Substitutions in a nanobody against an isoprenyl transferase

The target was an isoprenyl transferase from the bacterial candidate phyla, possibly a single domain of it: MNIEKEKIPGHVAIIMDGNRRWARQHKLPRVEGHRRGASALEGILERAGDLGVKTLTVYAFSSENRFNRTKKEVNDLMRLIKYFIIKKRKDLFDRGAKLGVIGNVKVFPEDLQLAISKTKNLLKKNERIKLNIALNYGGRPEIVEAFKRIMTQKKDVAEINEELVSKNLDTNGDTDPDLIIRTGGEYRLSNFLVWQACYSELYFSDVLWPDFRPNDFDRAICEFQRRKRRFGK

The starting binder was a 118-residue nanobody: QVQLVESGGGLVQPGGSLRLSCAASGFELFLYEVNWYRQVPGQGLEWVTSIDIFDETNYADSVKGRFTVSRDNPKSTVSLQMNSLKPEDTGVYYCMAQDFFDPEKKHWGQGTQVTVSS

In silico complex, binder last:
């Protein structure tokens, strides 16, 4: 598989769909789908870093999931995210990774917020790759919050433009994603990075997230590069 | 220091009940799948039951309907309620905690003796 190292997308975003379906299809407990999904994320993060991707943004928990799942399921996912962050903190440090978080996390338990803050601070000088985790995230709510922030800045109408909106999103400081991948066979964004995705290449895979391996990631990168050659970019 | 300690074993008559406890210290128990095993005299180690990080349980056929496993995360304990005990339940009971993110990382207790005899 031929990957052109000088044309690696700087920012790749992934909708990690399929953990629950994977467990059902294999007749395994729900927890095994999430375990395999966490393992898949580690493999993809390593591969992305090896290829030279600078930012990897993953849709770990949507605002719709928070509303549409039981209180127990939400709590279980939050505990998994907290302990992934804590357990993998040293590994992320050793691999040169930064941590970013987007979405409304202030509604979550204080111990999760503290784990995020501590880990972001410990990893802040790393420069190899940034892992952005979207938690309780929705693109439309994000845009609404950006408008609220702009209104408090007392800007004239003439100062309001696309750059100002972008600076007030949770992704301020990151470039827009060059490539958005969705696993699990669905062909839609599901409120992921609505503003930021305007010029992203969209890649949809039928592979369920727990089965998504570095070779599948490489295929997505190769397709991204093929599309860019056709448009002279 | 990481430690896993069983308690609650003892001598009981057939048909009786015991409640075993497995207490964890030095690690976050609720990130671990906890398994109960038993060592029956003259036999190998036998898996009895498990409780995963989502509190979903599984049981060996020989104990279904008689044993119940539960977790108390605030107290860092897992309990095994054993009812309708039979002489073949006699053995040393061990808890084992297996890390969710690193399945090769396992912590074993030292065991507690259960004897079911007239």
């Amino acid at each position: 598989m031929n990957i052109e190292k000088e044309k690696i997308p700087g920012h790749v975003a992934i909708i990690m769909d399929g953990n629950r379906r994977w467990a059902r299809q294999h007749k395994l407990p729900r927890v095994e789908g999430h375990r395999r999904g966490a393992s898949a994320l580690e493999g993809i993060l390593e591969r992305a870093g090896d290829l030279g991707v600078k930012t990897l943004t993953v849709y770990a928990f949507s605002s719709e999931n928070r509303f549409n799942r039981t209180k127990k399921e939400v709590n279980d996912l939050m505990r998994l995210i907290k302990y992934f962050i804590i357990k993998k903190r040293k590994d992320l440090f050793d691999r040169g990774a930064k941590l970013g978080v987007i979405g409304n996390v202030k509604v979550f338990p204080e111990d999760l917020q503290l784990a995020i803050s501590k880990t972001k601070n410990l990893l802040k000088k790393n420069e190899r790759i940034k892992l952005n985790i979207a938690l309780n995230y929705g693109g439309r709510p994000e845009i609404v919050e950006a408008f609220k922030r702009i209104m408090t800045q007392k800007k004239d109408v003439a100062e309001i433009n696309e750059e100002l909106v972008s600076k007030n999103l949770d992704t301020n400081g990151d470039t827009d994603p060059d490539l958005i991948i969705r696993t699990g066979g669905e062909y839609r964004l599901s409120n992921f990075l609505v503003w930021q995705a305007c010029y992203s290449e969209l890649y949809f895979s039928d592979v369920l997230w727990p089965d998504f391996r570095p070779n599948d990631f490489d295929r997505a990168i190769c397709e991204f590069q093929r599309r860019k050659r056709r448009f002279g970019k | 220091q990481v430690q896993l300690v069983e308690s609650g074993g003892g001598l009981v008559q057939p048909g009786g009940s015991l409640r075993l406890s497995c207490a964890a210290s030095g690690f976050e128990l609720f990130l671990y799948e906890v398994n109960w095993y038993r060592q029956v005299p003259g036999q190998g180690l036998e898996w009895v039951t498990s409780i995963d990080i989502f509190d979903e349980t599984n049981y060996a056929d020989s104990v279904k309907g008689r044993f119940t496993v539960s977790r108390d995360n605030p107290k860092s304990t897992v309990s095994l309620q054993m009812n309708s005990l039979k002489p073949e339940d006699t053995g040393v009971y061990y808890c084992m905690a297996q890390d969710f993110f690193d399945p090769e990382k396992k912590h074993w207790g030292q065991g507690t003796q259960v004897t079911v005899s007239s």

The site was mostly helical, formed by two stretches of the target, around V31 to A38 and K72 to K88. It offered hydrophobic side chains such as V31, L80, Y83 and F84 among basic ones such as R30, R79, K87 and K88. At the start, the binder's CDR1 lay against target Y83, CDR2 covered V31, and CDR3 set F100 and F101 between the two stretches. Residues are numbered sequentially along each chain, not by an antibody scheme. All structures and binding effects here were computed, and none was measured.

Relative to the starting design, F30K+E56D made the predicted interaction stronger. In CDR1, F30 had rested against target R79 and Y83; the lysine kept only R79 and came near the like charge of target K82. In CDR2, the shorter D56 preserved the salt bridge to target R30. These contacts did not explain the gain, but they suggested that binder position 30 need not be aromatic. Both substitutions were carried forward.

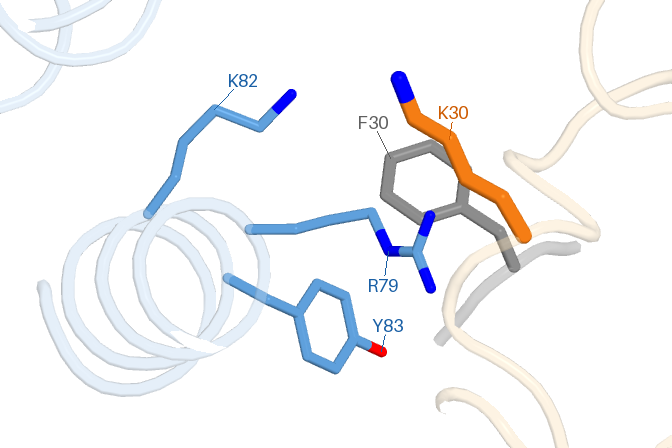
F30K beside target R79, K82 and Y83, with the old side chain gray, the new one orange and the target's residues blue. Throughout, dashed lines are the polar contacts of just the one model drawn; the text counts only contacts that most of the models share.

Consider next F54L, which improved predicted binding. This CDR2 phenylalanine had touched target R30, V31, H34, D76 and L80, with a backbone hydrogen bond to K72. Leucine kept just V31, D76 and L80. Around it, binder D52 and I53 eased away from target V31, while binder D55 gained a salt bridge to target R79 and binder L31 reached target K87. The smaller side chain may have let the loop settle more comfortably. L54 was kept.

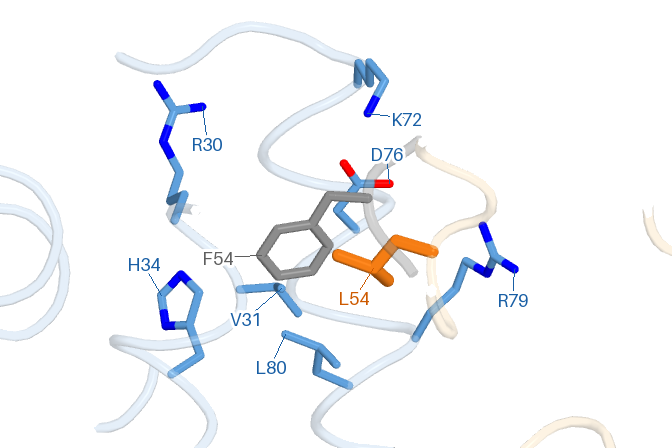
F54L among target R30, V31, H34, K72, D76, R79 and L80.

According to the prediction, L54I+F101I made the binder far worse at holding the target, and no reliable binding geometry emerged. L54 had sat against target V31, D76 and L80, and F101 in CDR3 against A38, Y83, F84, K87 and K88. Isoleucine is hydrophobic too, but branches close to the backbone and has no flat ring, so shape may have mattered at either position. The pair was dropped.

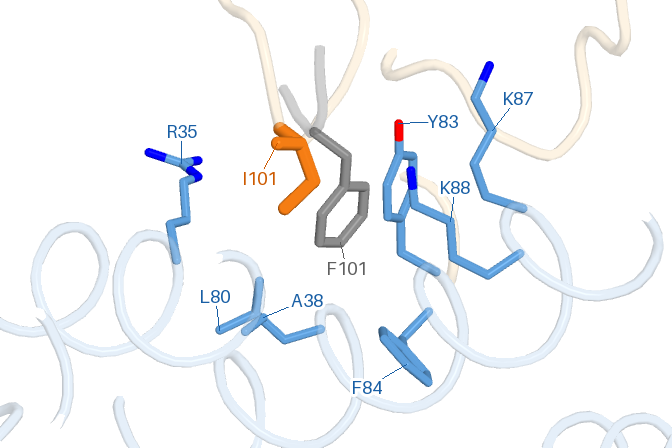
F101I with target A38, L80, Y83, F84, K87 and K88.

One would expect the L31Y+D102E candidate to bind more tightly than the best design so far. In CDR1, tyrosine met the same target residues as leucine, Y83 and K87, plausibly offering a broader face to the ring and the lysine's aliphatic stem. In CDR3, D102 had formed salt bridges with target K87 and K88; glutamate kept only K88 and approached the acidic D91. Binder K105 also moved away from the like charge of target K87. Neither substitution could be credited alone, and both were retained.

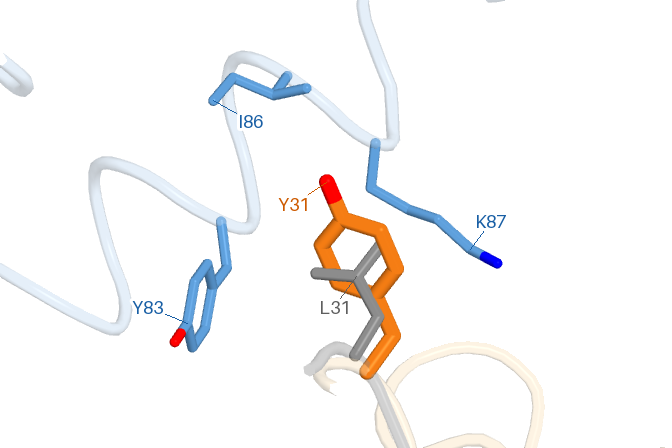
L31Y beside target Y83, I86 and K87.

L54A+F101A appeared severely detrimental to predicted binding, leaving no convincing model of the complex. Alanine could hardly fill the space that L54 had occupied by target V31 and L80, or that F101 had occupied by Y83 and F84. Lost hydrophobic burial was the likely cause, though its division between the positions was unknown. Both original residues stayed.

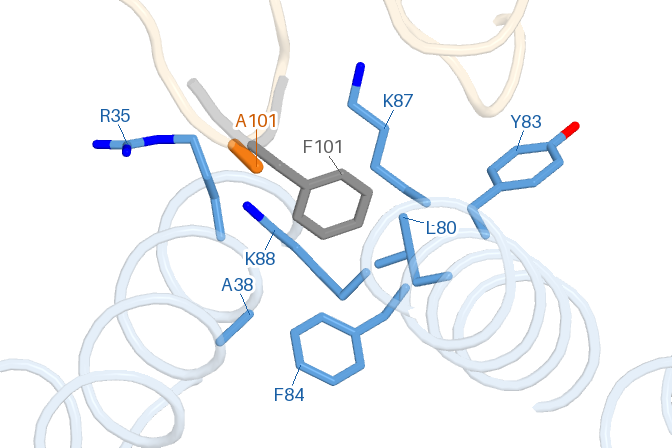
F101A laid onto the earlier design's pose, near target A38, Y83, F84, K87 and K88.

The D55G candidate was predicted to bind about as tightly as the best design so far. Glycine gave up the CDR2 salt bridge to target R79, and the backbone hydrogen bond from binder I53 to that arginine went too. These polar contacts seemed to be worth little on balance, as often happens where water competes for them. With nothing gained, D55 remained.

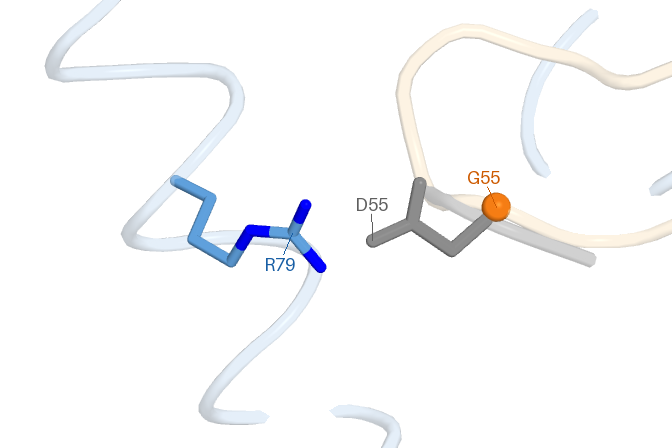
D55G next to target R79.

Against the best design so far, L54I+D99V made the predicted interaction much weaker, and the binder could not be placed with confidence. Valine removed the CDR3 charge that had paired with target K87, while isoleucine reshaped the side chain lying against V31, D76, R79 and L80. Both candidates containing I54 had now fared badly, which cast suspicion on it, but each carried another potentially damaging substitution. Neither change was adopted.

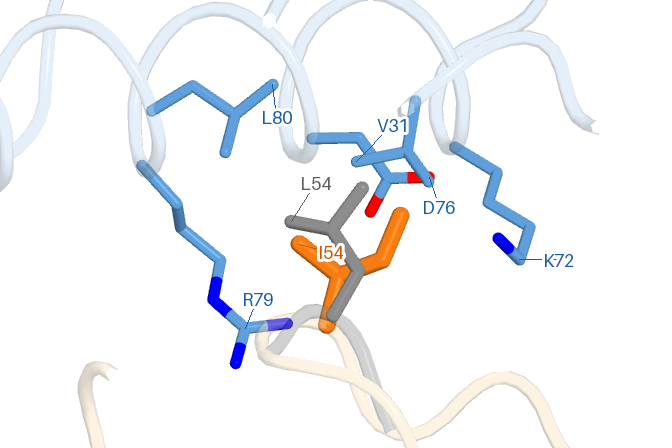
L54I laid onto the earlier design's pose, among target V31, K72, D76, R79 and L80.

Then came D52G+F101L, which greatly worsened predicted binding. D52 in CDR2 had only grazed target V31, and glycine made no lasting contact. L101 still touched target Y83, F84, K87 and K88 but no longer reached A38, and binder D56 lost the salt bridge it had by then formed with target K72. Leucine may have underfilled the space, or glycine may have loosened CDR2. The candidate was set aside.

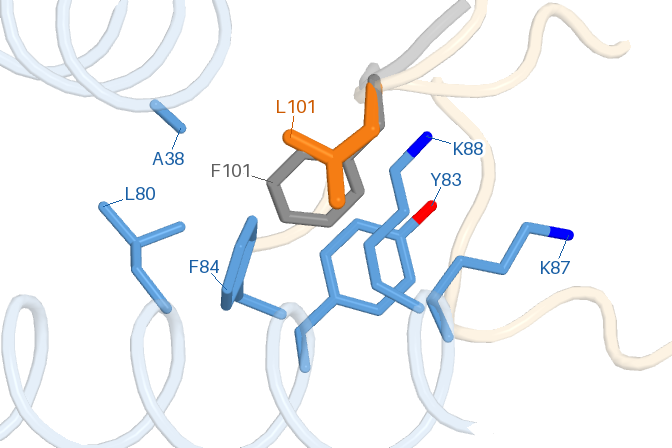
F101L among target A38, L80, Y83, F84, K87 and K88.

By the prediction, L54F+D55G left the binder worse at holding the target. The restored ring regained target R30, H34 and the backbone hydrogen bond to K72, while glycine again lost R79. Binder I53 came off target L80, and binder E102 lost its salt bridge to target K88. Since D55G alone had been neutral and F54L alone favorable, phenylalanine was the likelier culprit despite its wider reach. L54 and D55 stayed.

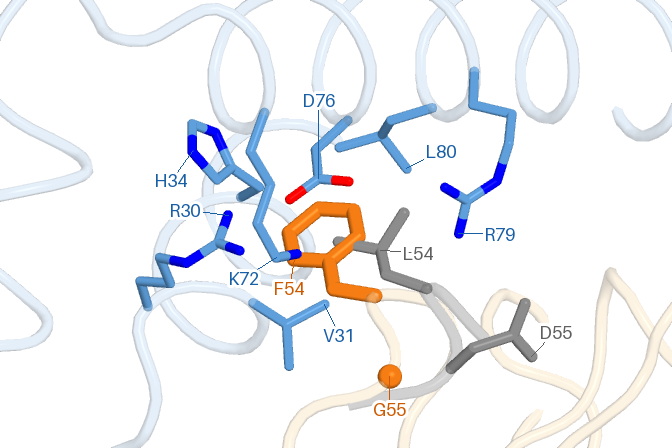
L54F+D55G with target R30, V31, H34, K72, D76, R79 and L80.

The D52M+D55W candidate would be expected to bind far more weakly than the best design so far. Methionine merely brushed target V31 and E32, and tryptophan exchanged the R79 salt bridge for a glancing contact. Binder I53 also lost its backbone hydrogen bond to that arginine. D55G had shed the same bonds harmlessly, so the fault more probably lay in poorly buried bulk or the loss of D52. Both substitutions were discarded.

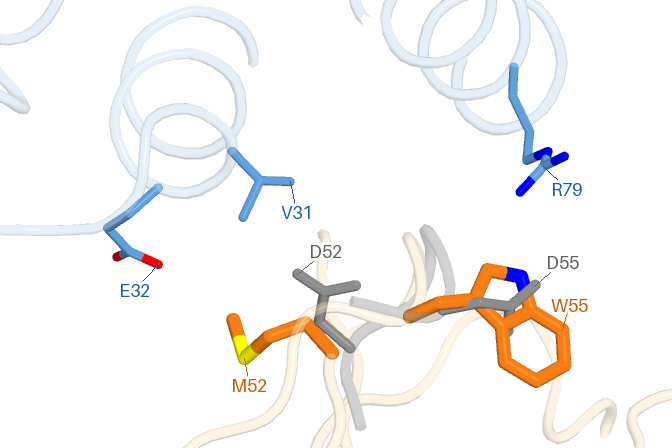
D52M+D55W near target V31, E32 and R79.

F100Q+F101E looked highly detrimental to predicted binding, with no dependable pose. F100 had lain against target V31, R35 and L80, beside F101 and its contacts with A38, Y83 and F84. A glutamate might seem suited to nearby target K87 and K88, but polar groups are costly to bury, and any attraction apparently could not make up for the missing rings. The phenylalanines were kept.

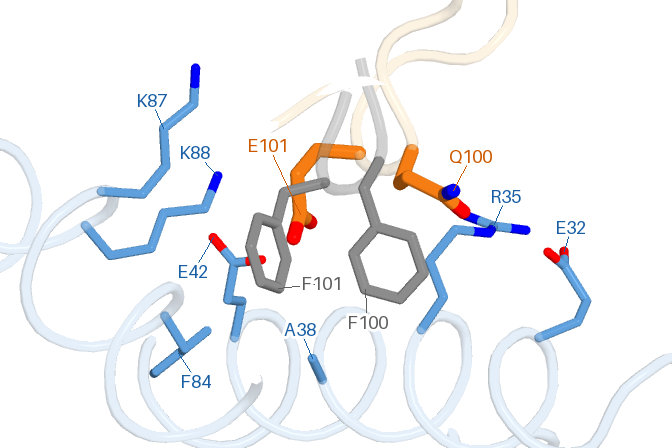
F100Q+F101E laid onto the earlier design's pose, near target R35, A38, F84, K87 and K88.

The E33D+N58Y candidate was predicted to bind more tightly than the best design so far. Neither original residue had made a persistent contact with the target. Y58 in CDR2 now lay against P29 in a target loop, and binder I53 gained contact with target Y83. D33 in CDR1 only came near the like charge of target E32. Aromatic rings sit well on proline, so the tyrosine was the more plausible source of the gain, though it was not tested alone. Both were carried forward.

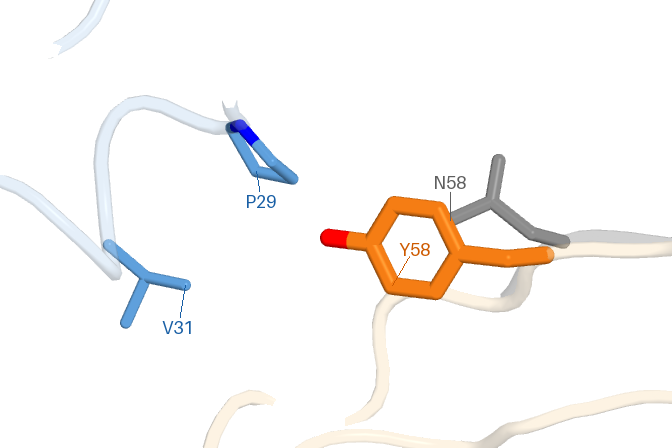
N58Y beside target P29 and V31.

Compared with that design, I53R+Y58W made the modelled interaction far weaker, and no trustworthy complex was obtained. I53 in CDR2 had nestled against target L80 and Y83, so arginine put a positive charge at a hydrophobic spot on an already basic surface. That seemed the likelier problem, although tryptophan may also have been too large beside target P29. The pair was rejected.

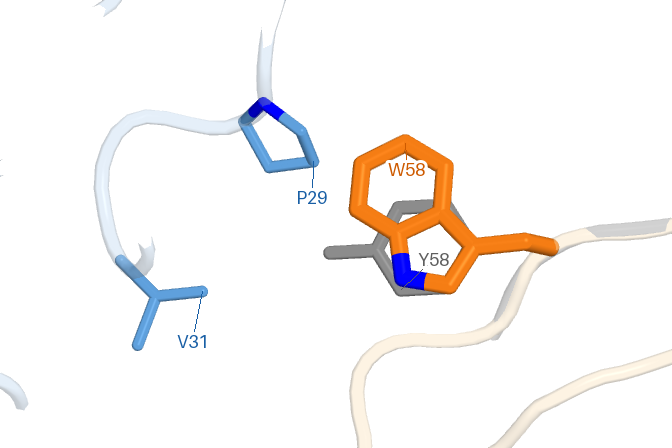
Y58W laid onto the earlier design's pose, near target P29 and V31.

Consider D52Y+F101Y, which worsened predicted binding. Y52 reached target P29 and V31. Y101 kept target A38, Y83 and F84, hydrogen-bonded to the backbone of L80 and used its own backbone to bond to K88, but no longer lay along the K87 and K88 side chains. Binder D55 and D56 lost their salt bridges to target R79 and K72. The larger side chains may have shifted the loops at a cost that outweighed the new contacts. Neither was retained.

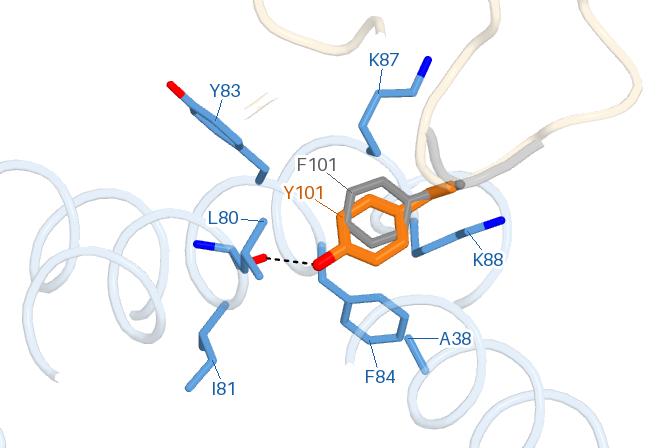
F101Y among target A38, L80, I81, Y83, F84, K87 and K88.

The best design overall carried F30K+L31Y+E33D+F54L+E56D+N58Y+D102E. It had a confidently modelled interface and was predicted to bind far better than the start: QVQLVESGGGLVQPGGSLRLSCAASGFELKYYDVNWYRQVPGQGLEWVTSIDILDDTYYADSVKGRFTVSRDNPKSTVSLQMNSLKPEDTGVYYCMAQDFFEPEKKHWGQGTQVTVSS

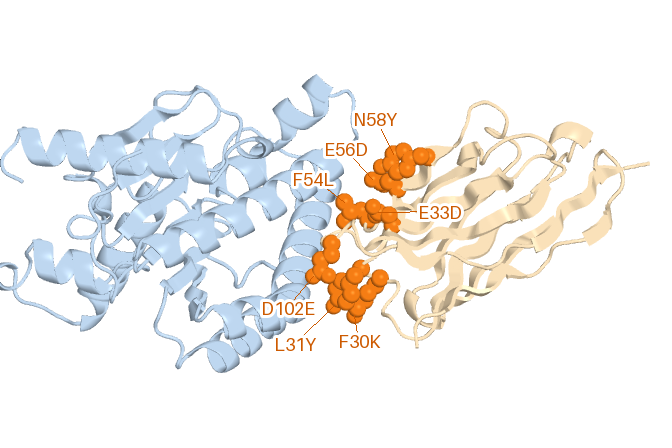
The whole final complex, with the target pale blue, the binder pale orange and the side chains that differ from the start as orange spheres.

The predictions favored a closely fitted hydrophobic core: binder F100 and F101 between the target's helical stretches, I53 against target L80 and Y83, and L54 against target V31 and L80. Leucine over phenylalanine at 54 was the only gain isolated by a single substitution. At the edges, the favored designs had binder Y31 against target Y83 and K87, and binder Y58 against target P29. Acidic binder residues at 55, 56, 99 and 102 complemented target R79, K72, K87 and K88 respectively, although the charge at 55 seemed dispensable.

The predictions argued against shrinking the core residues, making them beta-branched at 54 or 101, putting charge into the core, or replacing binder D52. Every candidate that altered F101 or D52 did worse, but always with a second substitution, so these cautions remain inferences. On this target, fit appeared to matter more than simply adding contacts.